A cysteine, the catalytic residue of its enzyme family, marks the site on the probable chemoreceptor glutamine deamidase CheD from Pseudomonadaceae where a three-helix minibinder of 74 residues is modelled to sit. All structures and outcomes here are computed predictions, and none has been checked by experiment.

The target sequence is: MARVVEYFLQPGDVVFGGRQMRLCTVLGSCVALVFWHPQRLLGGMCHYMLPRQRSQGVGNLNGRYAADALALLLECIHRAGARPEQFEVSLFGGADMFPGIKRCNGIGIGQQNVDAARSLIQAHGLQCRVYHVGGRGHRHLVFDVSTGRLQLNHVNSLLKVFEAPKSHA

The binder starts as: MKDEDDMSDEEIERLARRALRAQAIISLAEVEQAEERGLPAEVEEARRAFEAVARQSGGDPREFLRLYEEARRQ

This is the structural model for those sequences.
């Protein structure tokens, strides 16, 4: 019974399961929501890329979008016979990967993803226990479902790769 | 005039592609960490993850690798 199953989440992935699971991901401007049930040792994680805008299809959930990623996690929770308020919720990511570039409304996409998560958490009456969001640099996240332990490494070594090129004379 | 709630499908796809390209470069940091630990299975899994994200971004995996290595040399 000591076998750990490790899952590495790609953008758009949603994974949910029991205490044998270890969930890992790497986040730039994307956001991970982590759900942990401390009594049943159930947990899940998503890795979404964009705040949900107006979308077509109901029932065609796409975990790349904030609202859909949460809906997929909530479906897993319901299927497990649990209620969302029984879970501890944590929020990670949303870095400003391109600080010289603003996109939609003058706010970078990382911050828009964080704002979407906060709005969704509030709208669903959830409690966010732990968060580490924004700033620059990417994050490496590991979540152990058996213990609820979260390990986070916030890395700044690649900042020059994402900076805008300097002008040349 | 659009308000900020009315992103077009083209705008959404452009932002997704840019995010995937950034994610691909970040994934190379995972490959480097796995190589430093000297665990061949972890290196292979990290390389597969990088290649999958790079492909989804529409970018060239070789270009991402070159940019990453140049940044690390500085």
């Amino acid at each position: 019974m000591a076998r750990v199953v490790e899952y590495f989440l790609q953008p758009g992935d949603v994974v949910f399961g029991g205490r044998q699971m270890r969930l890992c991901t790497v986040l730039g401007s994307c956001v991970a929501l982590v759900f942990w049930h401390p009594q049943r040792l159930l947990g899940g994680m998503c890795h979404y890329m964009l705040p949900r805008q107006r979308s077509q299809g109901v029932g065609n959930l796409n975990g790349r979008y904030a609202a859909d990623a949460l809906a997929l996690l909530l479906e897993c929770i319901h299927r497990a016979g649990a209620r969302p308020e029984q879970f501890e919720v944590s929020l990670f990511g949303g870095a400003d990967m391109f600080p010289g570039i603003k996109r939609c409304n003058g706010i970078g996409i990382g911050q828009q993803n964080v704002d979407a998560a906060r709005s969704l958490i509030q709208a669903h009456g959830l409690q966010c226990r732990v968060y580490h969001v924004g700033g620059r640099g990417h994050r490496h996240l590991v979540f152990d479902v058996s213990t609820g332990r979260l390990q986070l490494n916030h890395v700044n070594s690649l900042l020059k790769v994402f900076e805008a090129p300097k002008s040349h004379a | 005039m659009k308000d900020e709630d009315d992103m077009s499908d083209e705008e959404i796809e452009r932002l997704a592609r840019r995010a995937l390209r950034a994610q691909a470069i970040i994934s190379l940091a995972e490959v480097e960490q796995a190589e430093e630990r000297g665990l061949p299975a972890e290196v292979e899994e990290a390389r597969r993850a990088f290649e999958a994200v790079a492909r989804q971004s529409g970018g060239d995996p070789r270009e991402f690798l070159r940019l990453y290595e140049e940044a690390r040399r500085q």

The binder's first helix makes most of the contact, lying across target strands and loops and reaching a helix near the target's C terminus. Its second helix meets target F8 and R64, and its third meets target L158 and V161. Each round alters the incumbent, the best design so far.

Round one, A16R in the first helix, is predicted to weaken binding. The alanine only grazes M49 and L50 in a target loop. Arginine may be too long for that space, or its charge unwelcome in an arginine-rich part of the target, but the variant cannot be placed reliably, so both ideas are conjecture.

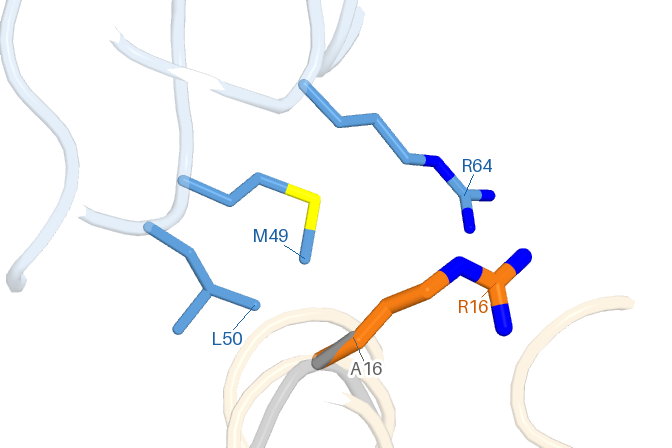
A16R overlaid on the earlier pose, with the old side chain gray, the new one orange, and target M49, L50 and R64 blue. Throughout, dashed lines are the polar contacts of just the one model drawn; the discussion ignores those that don't recur across predictions.

D9W, earlier in the same helix, also weakens predicted binding. The aspartate has no consistent partner on the target in this design, and the tryptophan variant has no dependable pose. The contacts do not explain the loss.

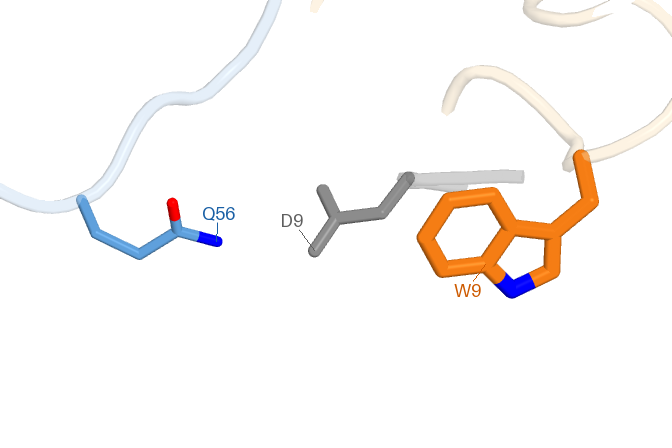
D9W overlaid on the earlier pose, with target Q56.

With Q23V, binding is again expected to weaken. Binder Q23, midway along the first helix, rests against target P11 and hydrogen bonds to the backbone of target V26. The variant's placement is uncertain, but valine is shorter and has no polar group to make that bond, which plausibly contributes.

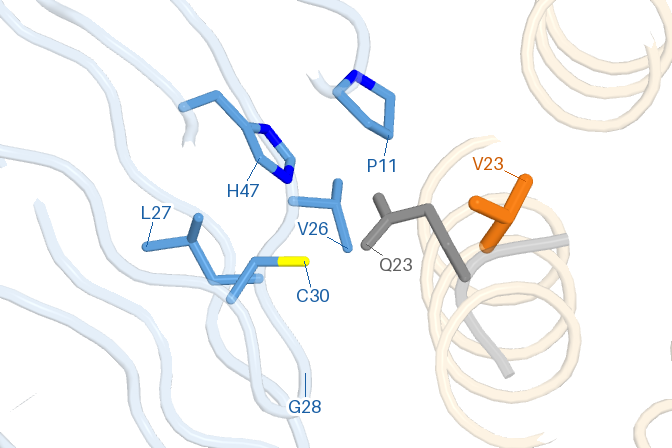
Q23V superimposed on the earlier pose, among target P11, V26, L27, G28 and C30.

Round four tries I26Y, which is predicted to weaken binding greatly. Binder I26 nestles among target V26, M97, H138 and F162, a largely nonpolar cluster well suited to a branched aliphatic side chain. A rigid ring with a hydroxyl probably does not fit, although no trustworthy pose is available to show it. The starting design remains the incumbent.

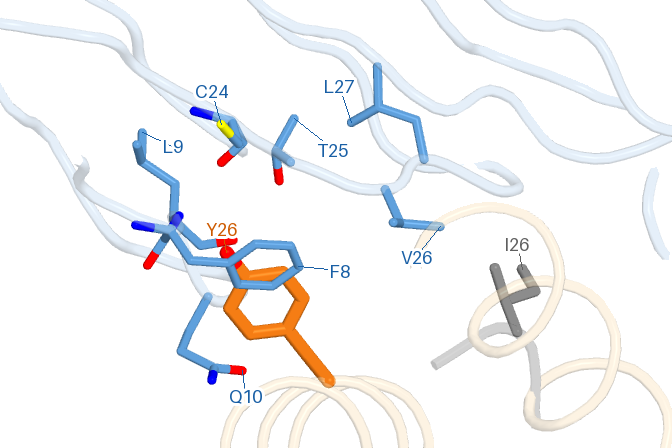
I26Y superimposed on the earlier pose, near target F8, Q10, V26 and L27.

E45I, in the second helix, is predicted to strengthen binding and is carried forward. The glutamate has no lasting contact, whereas isoleucine brushes F8 on a target strand, and binder I26 adds packing against target L27. The direct contact is light, so the benefit may come partly from taking a charge away from the edge of an aromatic patch.

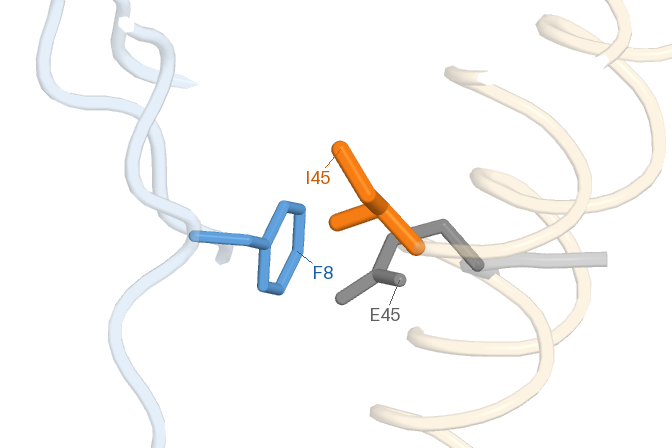
E45I beside target F8.

Predicted binding is essentially unchanged by D3S, so the incumbent stays. In the binder's N-terminal loop, aspartate and serine alike only skim target N105. Binder D5 picks up packing against target R52, to no evident advantage.

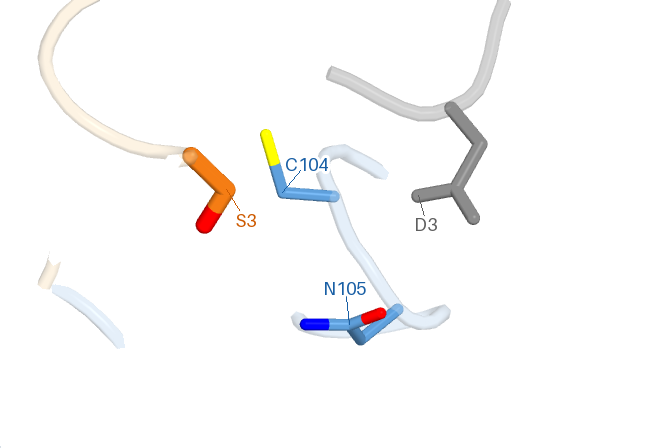
D3S with target C104 and N105, the old binder overlaid on the new pose.

Round seven, E30L in the first helix, strengthens predicted binding and gives a new incumbent. The glutamate lies against target F8, V26 and H140 and hydrogen bonds to that histidine. Leucine retains only the packing with F8 and H140. Presumably a nonpolar side chain suits these rings better than a carboxylate, whose hydrogen bond may not repay the cost of shedding water.

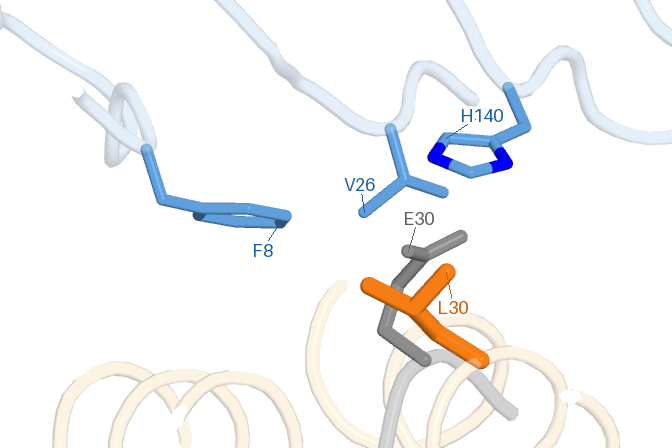
E30L with target F8, V26 and H140.

The change I25F is expected to strengthen binding, and it too is kept. Both side chains reach from the first helix to V161 and F162 on the target's C-terminal helix, where phenylalanine likely offers a broader nonpolar face. Nearby contacts shift as well: binder A29 now meets target L159 and binder A71 meets target K160, while binder Y68 loses its packing on target L158.

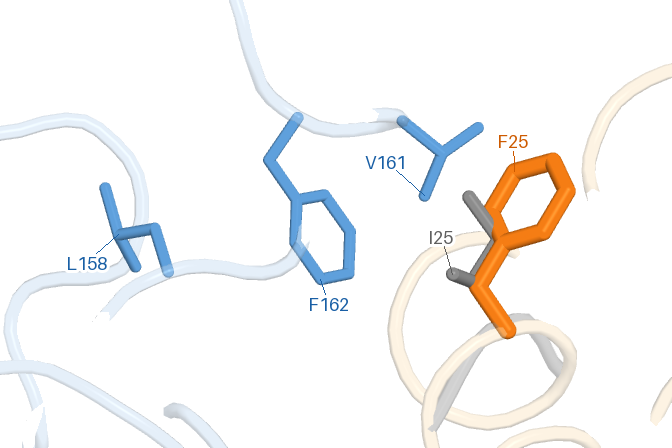
I25F with target L158, V161 and F162.

I45L makes no appreciable difference to modelled binding. In the incumbent, binder I45 now sits against both E6 and F8 of the target. Leucine holds only F8, and a salt bridge between binder E13 and target R54 also disappears. Either aliphatic side chain seems able to cover the ring, and isoleucine is retained.

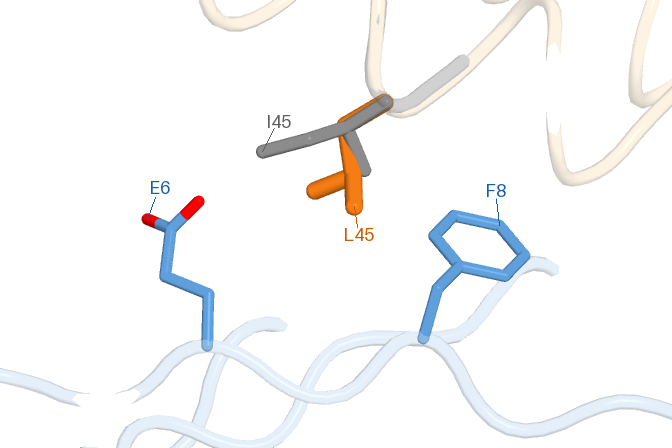
I45L beside target E6 and F8.

Round ten combines E13D/I26W, and predicted binding weakens sharply. In the incumbent, binder E13 lies along target R54 and forms a salt bridge with it, while binder I26 is surrounded by target V26, L27, H138 and F162. The variant has no reliable placement. An oversized tryptophan is the likelier culprit, given the result with tyrosine, but the shorter aspartate could also strain the salt bridge, and this round cannot separate them.

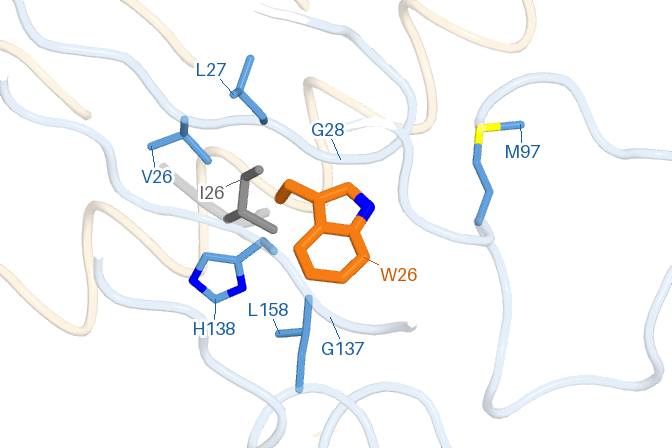
I26W among target V26, L27, M97 and H138.

The pair D6M/F25Y leaves predicted binding about where it was and is not adopted. Binder position 6, in the N-terminal loop, makes only glancing contact with target R52 as either residue. Tyrosine at binder position 25 lies on target V161 and F162 as phenylalanine does, suggesting that the hydroxyl is tolerated, unless the two changes offset each other.

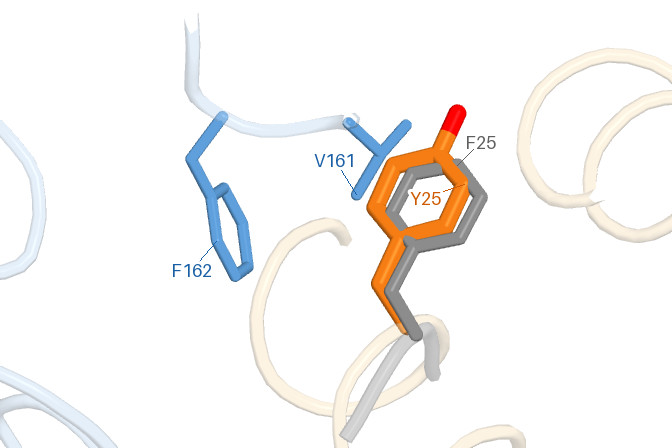
F25Y against target V161 and F162.

Q23H is predicted to weaken binding. Histidine preserves both the contact with target P11 and the hydrogen bond to the target V26 backbone, and adds packing against that valine. Meanwhile, binder I26 trades target L27 for M97. The hydrogen bond alone is apparently not enough; perhaps the stiffer ring makes it with poorer geometry or nudges the neighbouring packing.

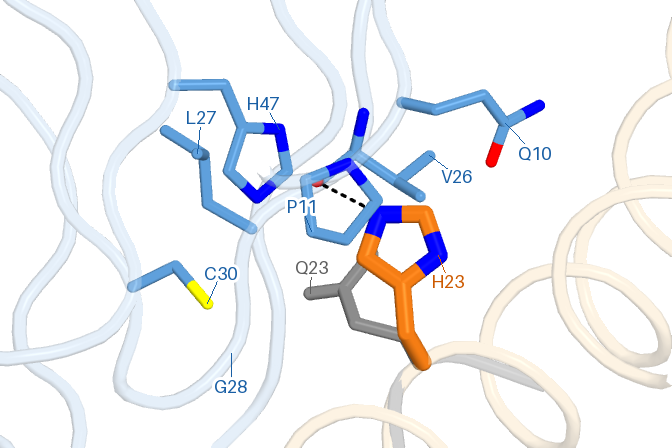
Q23H among target P11, V26, L27, C30 and H47.

At the same position, Q23F weakens computed binding by a wide margin. The binder adopts a different pose, with phenylalanine against target M97 and H138 in place of glutamine's partners, target P11 and V26. A bulky ring that cannot hydrogen bond to the backbone seems incompatible with the original seating.

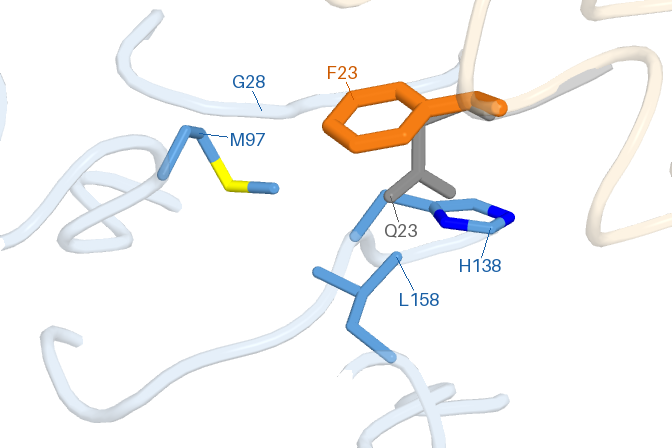
Q23F with target G28, M97, H138 and L158, the old binder overlaid on the new pose.

Round fourteen, A49S/Y68F, is expected to weaken binding substantially. Binder A49, in the second helix, sits against target F8 and makes a backbone hydrogen bond with target Q10, whereas serine only grazes the two. In the third helix, binder position 68 swaps a faint contact with target L159 for one with V161, and binder I26 again moves from target L27 to M97. I suspect the polar serine spoils a close fit, but neither change is tested alone.

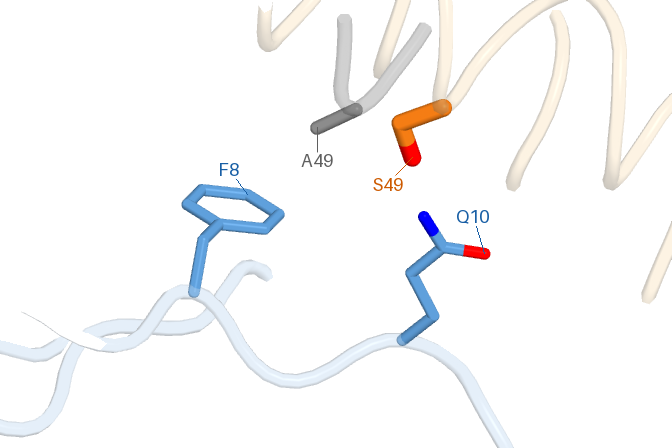
A49S beside target F8 and Q10.

For Q23R, the prediction is that binding weakens severely. No convincing pose emerges to compare with glutamine's hold on target P11 and the V26 backbone. Arginine can donate hydrogen bonds, but its length and charge are probably hard to accommodate here. Glutamine stays.

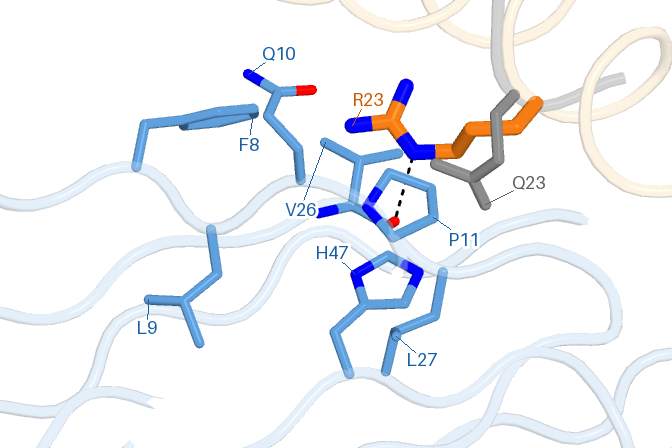
Q23R among target F8, Q10, P11, V26 and H47.

Round sixteen pairs E4T/A19L, which is predicted to strengthen binding, and both changes are kept. In the binder's N-terminal loop, threonine rests on target P51 where glutamate has no regular partner. In the first helix, binder A19 only brushes target S29 and M49, while leucine packs against target M49 and I109, plausibly filling spare nonpolar space. Binder L15 also gains contact with target L50 and binder Q33 hydrogen bonds to target H138, although binder D9 loses a hydrogen bond to the backbone of target S55. Either change, or both, could be responsible.

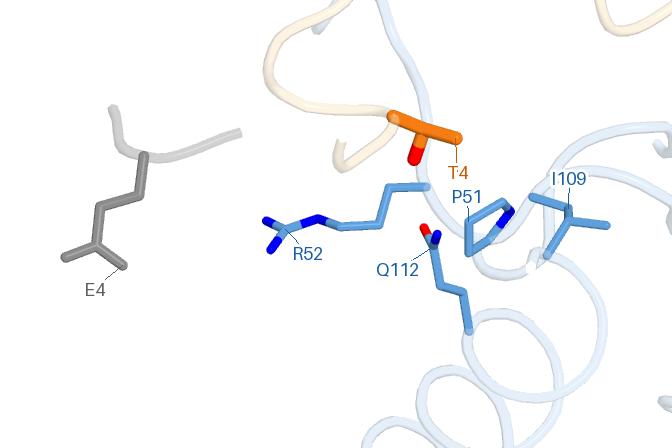
E4T with target P51, R52, I109 and Q112, the old binder overlaid on the new pose.

The best design of the series carries E4T/A19L/I25F/E30L/E45I and is predicted to bind far more strongly than the start.

Its sequence is: MKDTDDMSDEEIERLARRLLRAQAFISLALVEQAEERGLPAEVEIARRAFEAVARQSGGDPREFLRLYEEARRQ

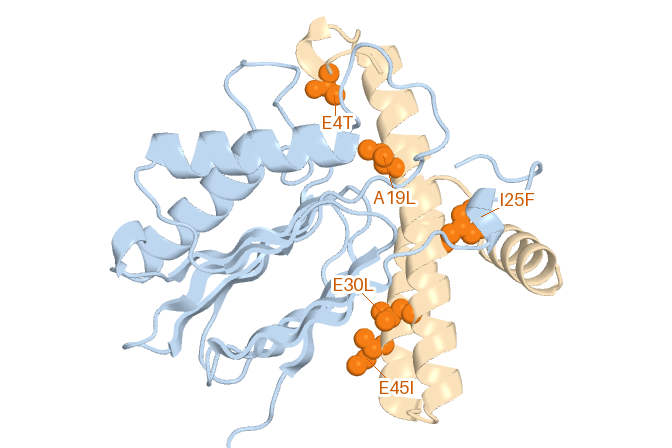
The whole final complex, with the target pale blue, the binder pale orange and side chains that differ from the start as orange spheres.

Against this target, the predictions favor a largely nonpolar first helix with a well-fitted polar residue at its centre. That residue is binder Q23, which reaches the backbone of target V26 and outranks valine, histidine, phenylalanine and arginine. One turn along, binder position 26 does best with isoleucine among target V26, L27, H138, L159 and F162. Position 25 prefers an aromatic ring facing target V161 and F162. Around target F8, the models favor leucine at binder position 30 and isoleucine or leucine at 45 over glutamate, and probably a small alanine at 49. Binder T4 and L19, favored as a pair, extend the interface over target P51, M49 and I109.

The same predictions argue against large aromatics at binder position 26, arginine at 16, tryptophan at 9 and any of the tested replacements for Q23. They suggest little to gain at loop positions 3 and 6, which hardly reach the target.